# Side-chain edits in a minibinder against a YdhG-like protein

A binder for this site has to cover exposed aromatic and aliphatic side chains while accommodating the charged groups around them. The target, a bacterial YdhG-like domain-containing protein, presents this mixed surface mostly on strands and loops, and the binder is an 85-residue helical miniprotein. All structures and binding effects described here are computed, and none is measured.

Target sequence: MRPKPPKTPDDYVELQQGWVRHYVEYLREHVQAAAAVTETLMWGHLVYLSDGPVLLIRAEGKRVLFAFWRGKRLQEVAPTLRPVGNYEMATIEIHEGQLPSPAVIESLVSRAVLLNKQLGNPQDVS

Starting binder: MEDKVVGPYFDEVLELIGQPIDLESMEKLKKSLEKRYEREKEILKNATDPEEIERVREKIDYILDDLEMVEWMREYLKKKLAKKQ

The predicted pose of the binder on its target:
Amino acid sequence: MRPKPPKTPDDYVELQQGWVRHYVEYLREHVQAAAAVTETLMWGHLVYLSDGPVLLIRAEGKRVLFAFWRGKRLQEVAPTLRPVGNYEMATIEIHEGQLPSPAVIESLVSRAVLLNKQLGNPQDVS
Amino acid sequence: MEDKVVGPYFDEVLELIGQPIDLESMEKLKKSLEKRYEREKEILKNATDPEEIERVREKIDYILDDLEMVEWMREYLKKKLAKKQ
């Protein structure tokens, strides 16, 4: 029986295995500790909202993506953020053994939440 | 391997959702997902390796879930635009 797409954040985490699951649980814990964000599932992955989308966590078989909608503005906090597309999104590609520290995660998240408060929803900048 | 979603279509989704969202971008995403759905169906039709068959079926399930999200977003945007009149 093949797995069905999860419908809740808890179901998403339950589908992950091995070091990938550990990394997702770790990121989830520190993201929510860093700021008051709403955790949901969108596009088949964990998405965190505060005045619009802030970041996503995507588990793959050999990596975890930790992507920020305004990640280009956060590169001084985490130089491993790699821009995606022509707007402001950037992602950290996390491989086994490359988990960011709690301090880095909390700095990224708190700054990203503040950016949405100051600049508005990155998906609706009209 | 046990990749749940594989290949370049997620990078394309990530790029699109990283921009401001409107009906035009959702229509482009829908068309891209429909094209990938048809490609995966063709691969599945010809696949004989059990591991490949399972990977393709997982991709199809995630593509269908993404299409459901796109339709929800399109309906939301249509209602939002109708209220702005």

Each variant is made from, and compared with, the baseline, meaning the best design up to that point. Edits always refer to the binder.

## F10H/E15V

In the binder's first helix, F10 packs against target H45, R58 and L65, and E15 against target G85. Scored against the baseline, the variant is predicted to bind equivalently and is not kept. It yields no reliable pose, so how the more polar ring or the valine would sit is unknown.

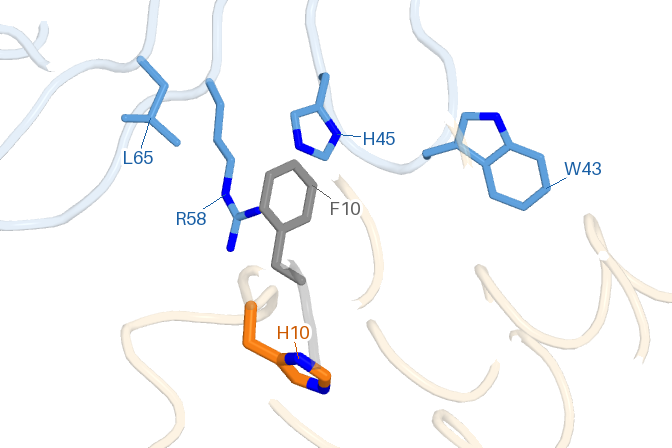
F10H near target W43, H45, R58 and L65, with the old side chain in gray, the new one in orange and target residues in blue. Throughout, dashed lines are the polar contacts of just the one model drawn; some don't hold up in repeat predictions, and the text doesn't count them.

## V5Q/F10I/I21L

Binder V5, in the N-terminal loop, has no persistent contact, F10 lies on target H45, R58 and L65, and I21, in the loop after helix 1, packs on target Q123 and hydrogen-bonds with it through the backbones. The estimated affinity is close to that of the baseline, which stays. Again the pose is too uncertain to interpret.

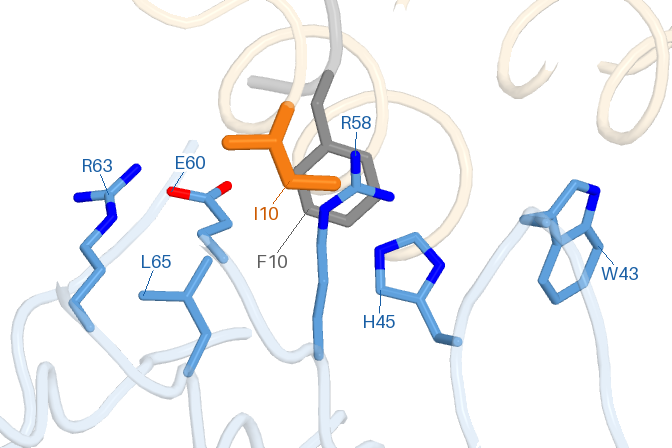
F10I with target W43, H45, R58, E60, R63 and L65.

## I17L/I21L/W72E

Binder I17, in helix 1, packs on target W43 and W69, and its backbone hydrogen-bonds to target W69 and Q123. I21 also engages target Q123, while W72, in helix 3, has no stable contact. The variant is predicted to outperform the baseline and replaces it.

The binder shifts. L17 keeps the target W43 packing and W69 hydrogen bond, L21 only grazes target Q123, and E72 has no partner. Binder D11 gains a salt bridge with target R82, and binder L14 and L64 now meet target T91 and R2, respectively. Binder D65 leaves target P5, and binder K80 loses its salt bridge with target D124. Leucine, which branches farther from the backbone than isoleucine, may allow better seating, but no single edit can be credited.

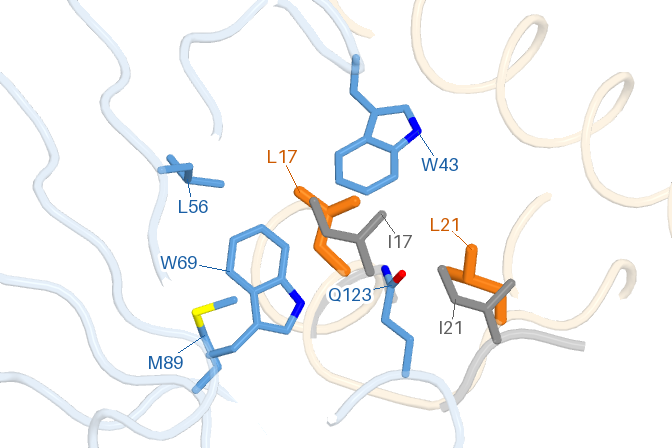
I17L and I21L with target W43, L56, W69, M89 and Q123.

## E58K/D65N

In helix 3, binder E58 brushes target G61, and D65 forms a salt bridge with target R2. Predicted binding is equivalent, so the baseline is retained. K58 finds no partner, and the neutral N65 only skims target R2. This salt bridge, near the target's N-terminus, may be too exposed to contribute much.

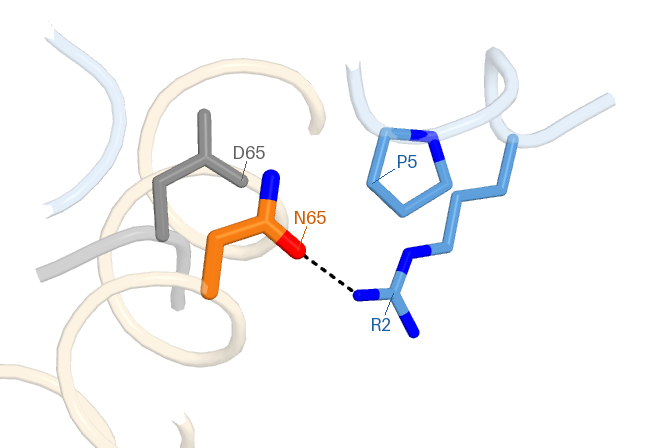
D65N beside target R2 and P5.

## Y62N/E68I

Also in helix 3, binder Y62 lightly touches target R58, A59 and E60, and E68 pairs with target R2. Affinity is estimated to be near that of the unchanged baseline. N62 stays marginally in touch with target R58 and E60, and I68 makes no lasting contact. Another charge pair with target R2 thus appears dispensable.

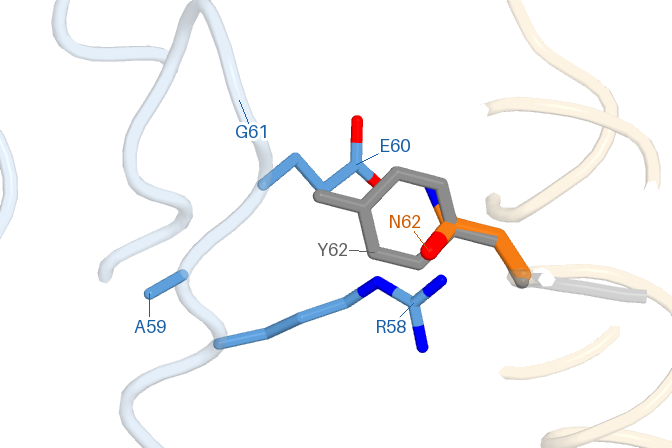
Y62N with target R58, A59, E60 and G61.

## F10L/E58R/Y62A

Binder F10 covers target H45, R58 and L65, whereas E58 and Y62 only skirt the target's R58–G61 stretch. The variant is expected to perform like the baseline and is set aside. The pose moves, and none of the new side chains holds a contact. The contacts do not explain why losing the phenyl ring's packing costs so little.

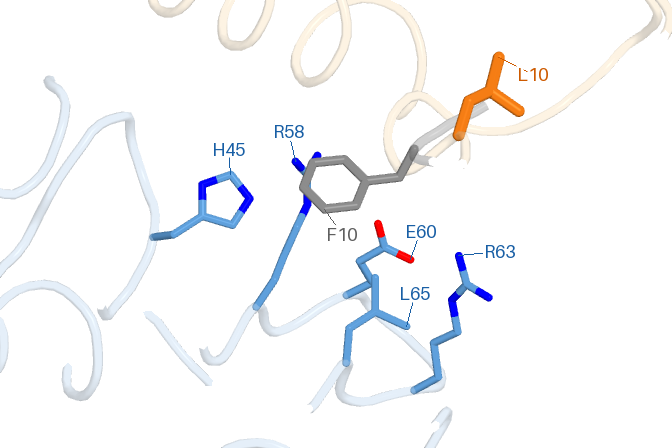
F10L with target H45, R58, E60, R63 and L65.

## F10Q/G18F

These edits replace binder F10, on target H45, R58 and L65, and G18 of helix 1, which just reaches target W69, Y87 and M89. Binding is predicted to be worse than the baseline's, and no dependable pose emerges. Glutamine puts a polar amide at a packing position, and phenylalanine may not fit where glycine approaches the target; either could be responsible.

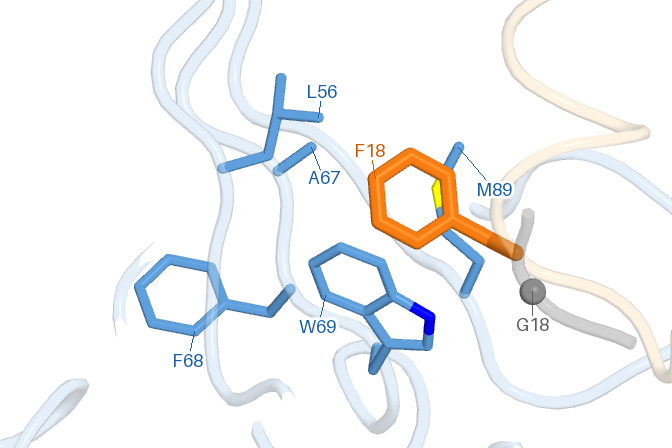
G18F with target L56, A67, F68, W69 and M89.

## E2N/E71K

Neither binder E2, in the N-terminal loop, nor E71, in helix 3, contacts the target consistently. Estimated affinity is higher, and the variant becomes the baseline.

N2 and K71 also stay off the target. Elsewhere, the backbone of binder G7 gains a hydrogen bond to target R63, and binder E72 packs on target W43 and hydrogen-bonds to its backbone. The edits make the binder less negative and may act indirectly, though their own contacts offer no explanation.

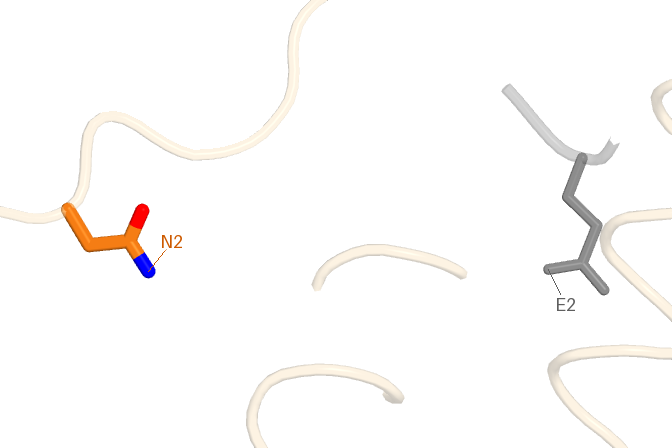
E2N, with the old binder laid onto the new pose and no target residue near enough to draw.

## F10L/M73R

Binder F10 rests on target H45, R58 and L65, and M73, in helix 3, on target W43. The variant is predicted to underperform the baseline by a wide margin and has no trustworthy pose. Because F10L was tolerated earlier, although with other edits, suspicion falls on M73R, which brings a charge to a hydrophobic contact.

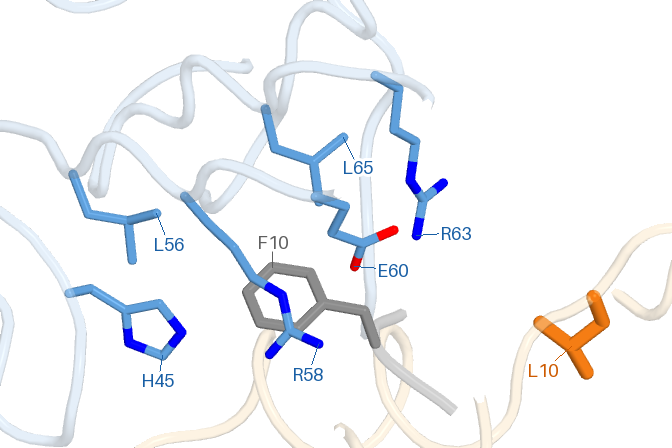
F10L, with the variant laid onto the earlier design's pose, among target H45, L56, R58, E60, R63 and L65.

## K4Y/M73F/Y76F

Binder K4, in the N-terminal loop, lies against target K62, while M73 and Y76 of helix 3 both pack on target W43. Modelled binding is far worse than the baseline's.

F73 still meets target W43, but Y4 and F76 have no steady partners. Binder G7, L64 and E72 lose their hydrogen bond to target R63, packing on target R2 and packing on target W43, respectively. A rigid ring replacing flexible methionine may disturb the fit, though the other edits could contribute.

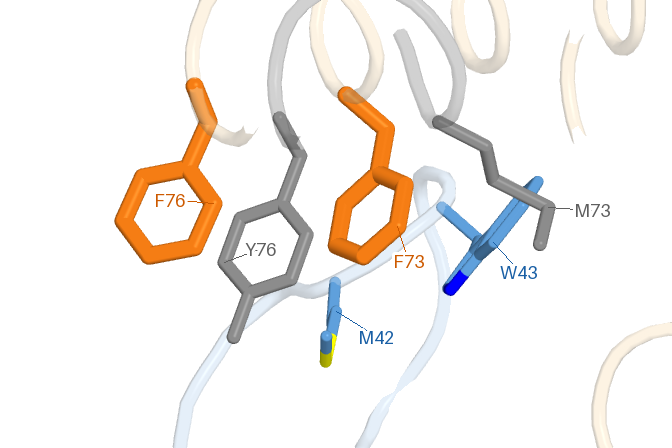
M73F and Y76F beside target M42 and W43.

## G7R/G18A

The backbone of binder G7, just before helix 1, hydrogen-bonds to target E60 and R63, and G18 grazes target W69, Y87 and M89. Estimated affinity falls below the baseline's.

Binder R7 holds no contact. A18 packs on target M89, but binder D11 loses its salt bridge with target R82, and binder L14 leaves target A67. Arginine may be unwelcome near the target's own arginines, or even a methyl group at position 18 may displace the helix.

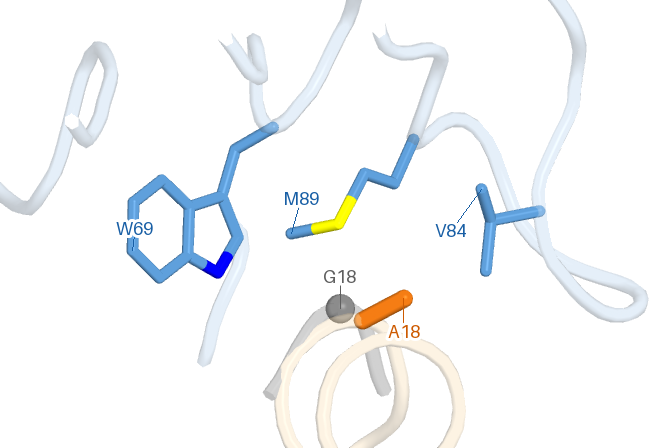
G18A with target W69, V84 and M89.

## D11L/P20I/E72N

Binder D11, in helix 1, pairs with target R82, the loop residue P20 packs on target Y87, and E72 packs on and hydrogen-bonds to target W43. The variant is predicted to fall far short of the baseline, and cannot be placed reliably. It removes a charge partner for an arginine, a proline that restrains the loop and a hydrogen-bonding carboxylate, so the loss has several plausible causes.

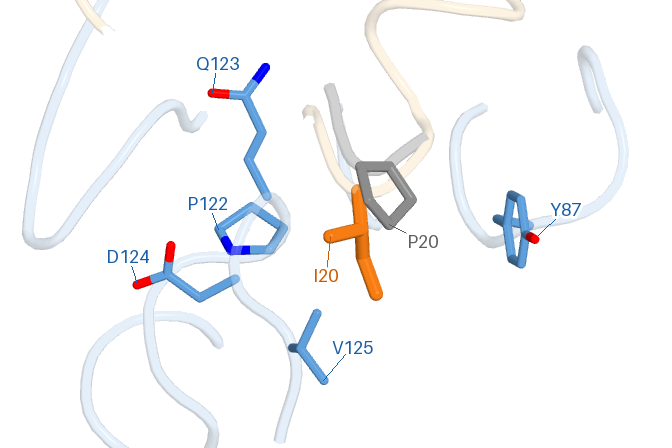
P20I with target Y87, P122, Q123, D124 and V125.

## V5Q/V6Y

In the N-terminal loop, binder V5 brushes target K62 and V6 packs on target R63. Computed binding is worse than the baseline's.

Neither Q5 nor Y6 keeps a contact. Binder D11 gains packing on target V84, but binder Y62 loses target E60 and G61, and binder L64 loses target R2. Compact valines, which favor an extended backbone, may suit this part of the target better than longer side chains.

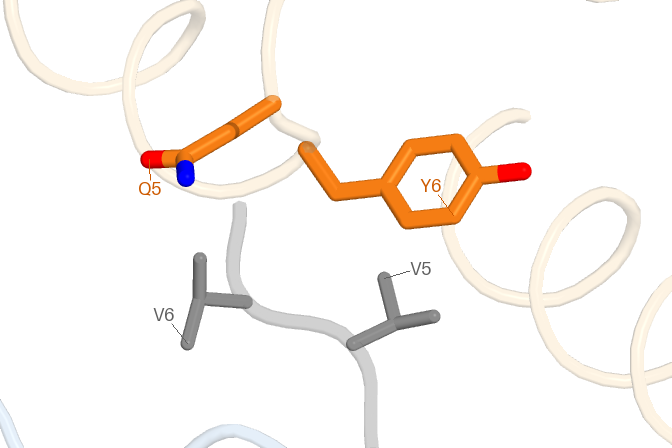
V5Q and V6Y, with the old binder laid onto the new pose and no target residue within drawing range.

## E15Y/G18W

Binder E15 packs on target G85, and G18 sits just within reach of target W69, Y87 and M89. Affinity is estimated to be far below the baseline's, with no credible pose. Phenylalanine, alanine and tryptophan at position 18 have each accompanied a predicted loss. This suggests little room there, although none was tested alone.

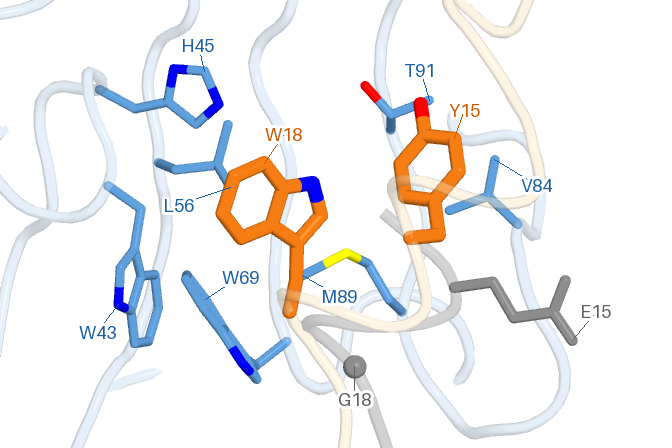
G18W and E15Y with target W43, H45, L56, W69, V84, M89 and T91.

## D61N/D65S/M73R

In helix 3, binder D61 packs on target R2, D65 forms a salt bridge with it, and M73 lies on target W43. The variant is expected to underperform the baseline severely, and its pose is unresolved. Neutralizing binder D65 was tolerated before, whereas M73R recurs in a large loss. The arginine is therefore the likelier cause, though removing both acids may also matter.

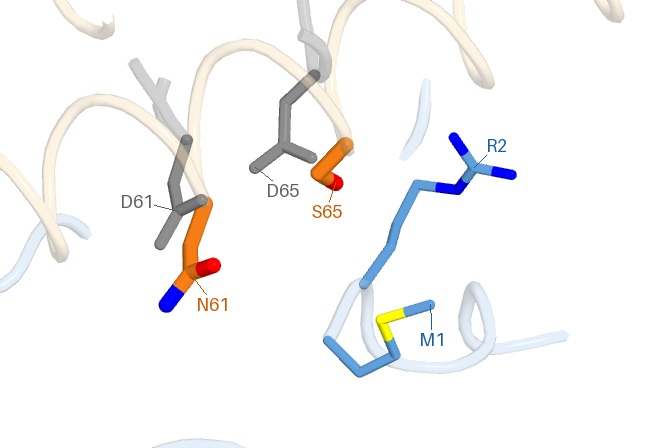
D61N and D65S beside target M1 and R2.

## D11R/L21V/M73I

Binder D11 forms a salt bridge with target R82, L21 packs on target Q123, and M73 on target W43. Binding is predicted to be far worse than the baseline's, again without a reliable pose. Binder R11 could repel target R82, and β-branched isoleucine may lack methionine's reach toward the tryptophan. Neither effect can be separated from that of L21V.

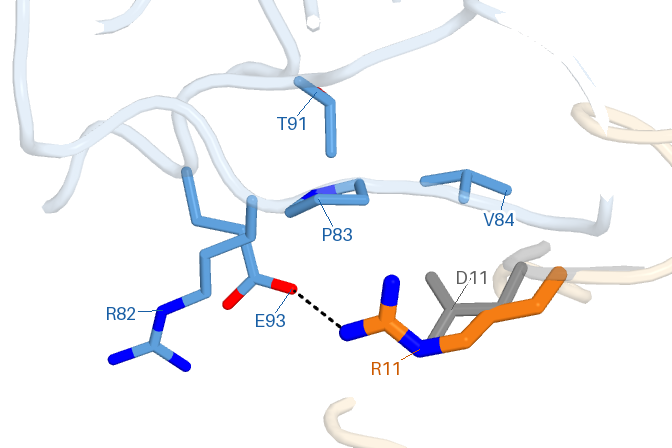
D11R with target R82, P83, V84, T91 and E93.

## G7S/F10I

Binder G7 hydrogen-bonds through its backbone to target E60 and R63, and F10 packs on target H45, R58 and L65. The estimated affinity is far higher, and this variant becomes the baseline.

S7 keeps the backbone bonds and adds side-chain hydrogen bonds to target R58 and E60. I10 packs on target R58, R63 and L65. Binder V5 now pairs with target G61 through the backbones, and binder V6 and D11 pack on target K62 and V84, respectively. Binder L14 gives up target A67 and M89, and binder E72 its hydrogen bond to target W43.

A small hydroxyl seems to fit among these charged groups where arginine did not, and isoleucine may let the loop settle closer. F10I brought no predicted gain in an earlier combination, so the benefit may depend on serine or on the intervening edits.

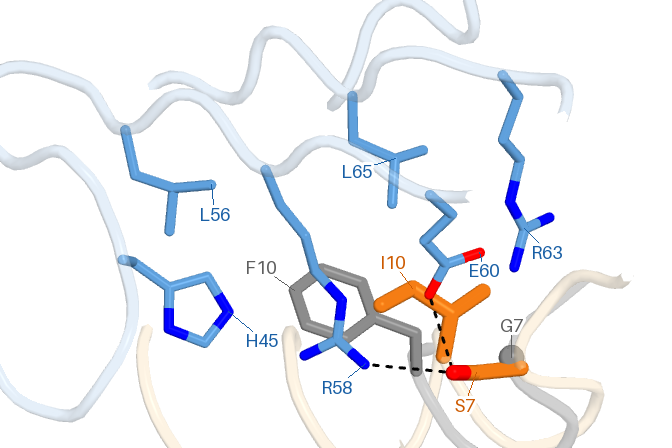
F10I and G7S with target H45, L56, R58, E60, R63 and L65.

## K4Y/M73F/Y76F with S7 and I10 present

Binder K4 now packs on target G61, while M73 and Y76 remain on target W43. The variant is predicted to underperform the baseline and is not kept.

Y4 packs on target K62 and hydrogen-bonds to target H95. F73 and F76 both meet target W43, F76 also reaches target Q123, and binder E72 regains its hydrogen bond. However, binder V5, V6 and S7 lose their respective links to target G61, K62 and R58. As before, these edits weaken the N-terminal loop's hold, which may outweigh the added contacts.

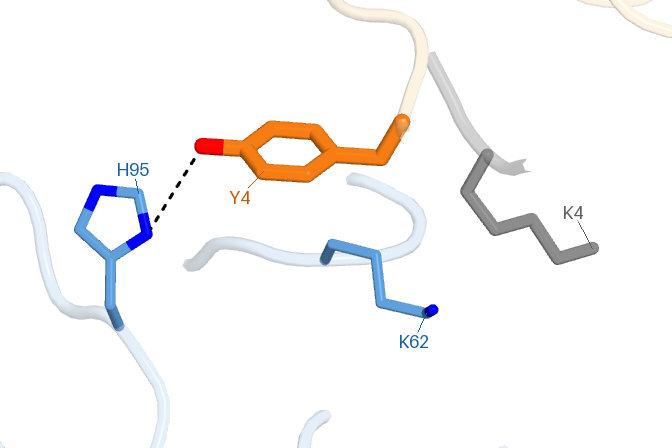
K4Y, with the old binder laid onto the new pose, near target K62 and H95.

## The final design

The best design carries E2N/G7S/F10I/I17L/I21L/E71K/W72E. It is predicted to bind far better than the starting binder, and its modelled interface is confident.

Final binder: MNDKVVSPYIDEVLELLGQPLDLESMEKLKKSLEKRYEREKEILKNATDPEEIERVREKIDYILDDLEMVKEMREYLKKKLAKKQ

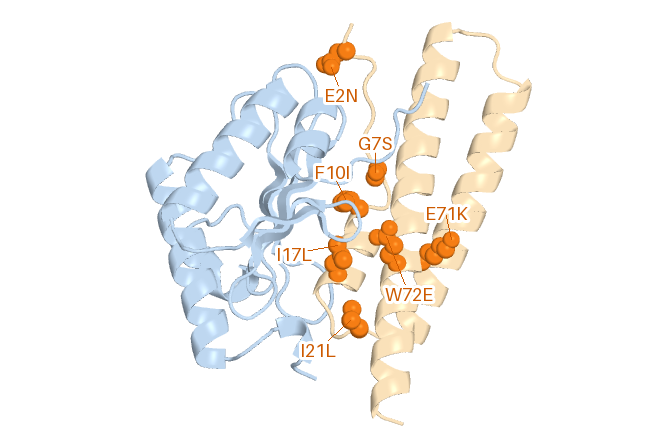
The whole final complex, with the target in pale blue, the binder in pale orange and side chains that differ from the start as orange spheres.

## What this target wants from a binder

The predictions favor an N-terminal loop fitted closely to the target's R58–R63 segment, with valines at binder positions 5 and 6, a small hydrogen-bonding serine at 7 and isoleucine at 10 reaching target L65. Along helix 1, they favor aspartate at 11 for target R82, leucine at 14 for target L56, V84 and T91, and glycine at 18. Binder P20 follows, resting on target Y87.

Target W43 is the hydrophobic center, covered by binder L17, L21, M69, M73 and Y76. Every variant replacing binder M73 is predicted to bind worse. Binder D61 and D65 pair with target R2, binder D66 with target R58, and binder K80 with target D124, although individual salt bridges to target R2 appear expendable.

The predictions argue against any side chain at binder position 18, bulky residues at 4 to 7, loss of the acid at 11, and charged, aromatic or β-branched replacements at 73. Since every variant combines edits, these preferences remain inferences.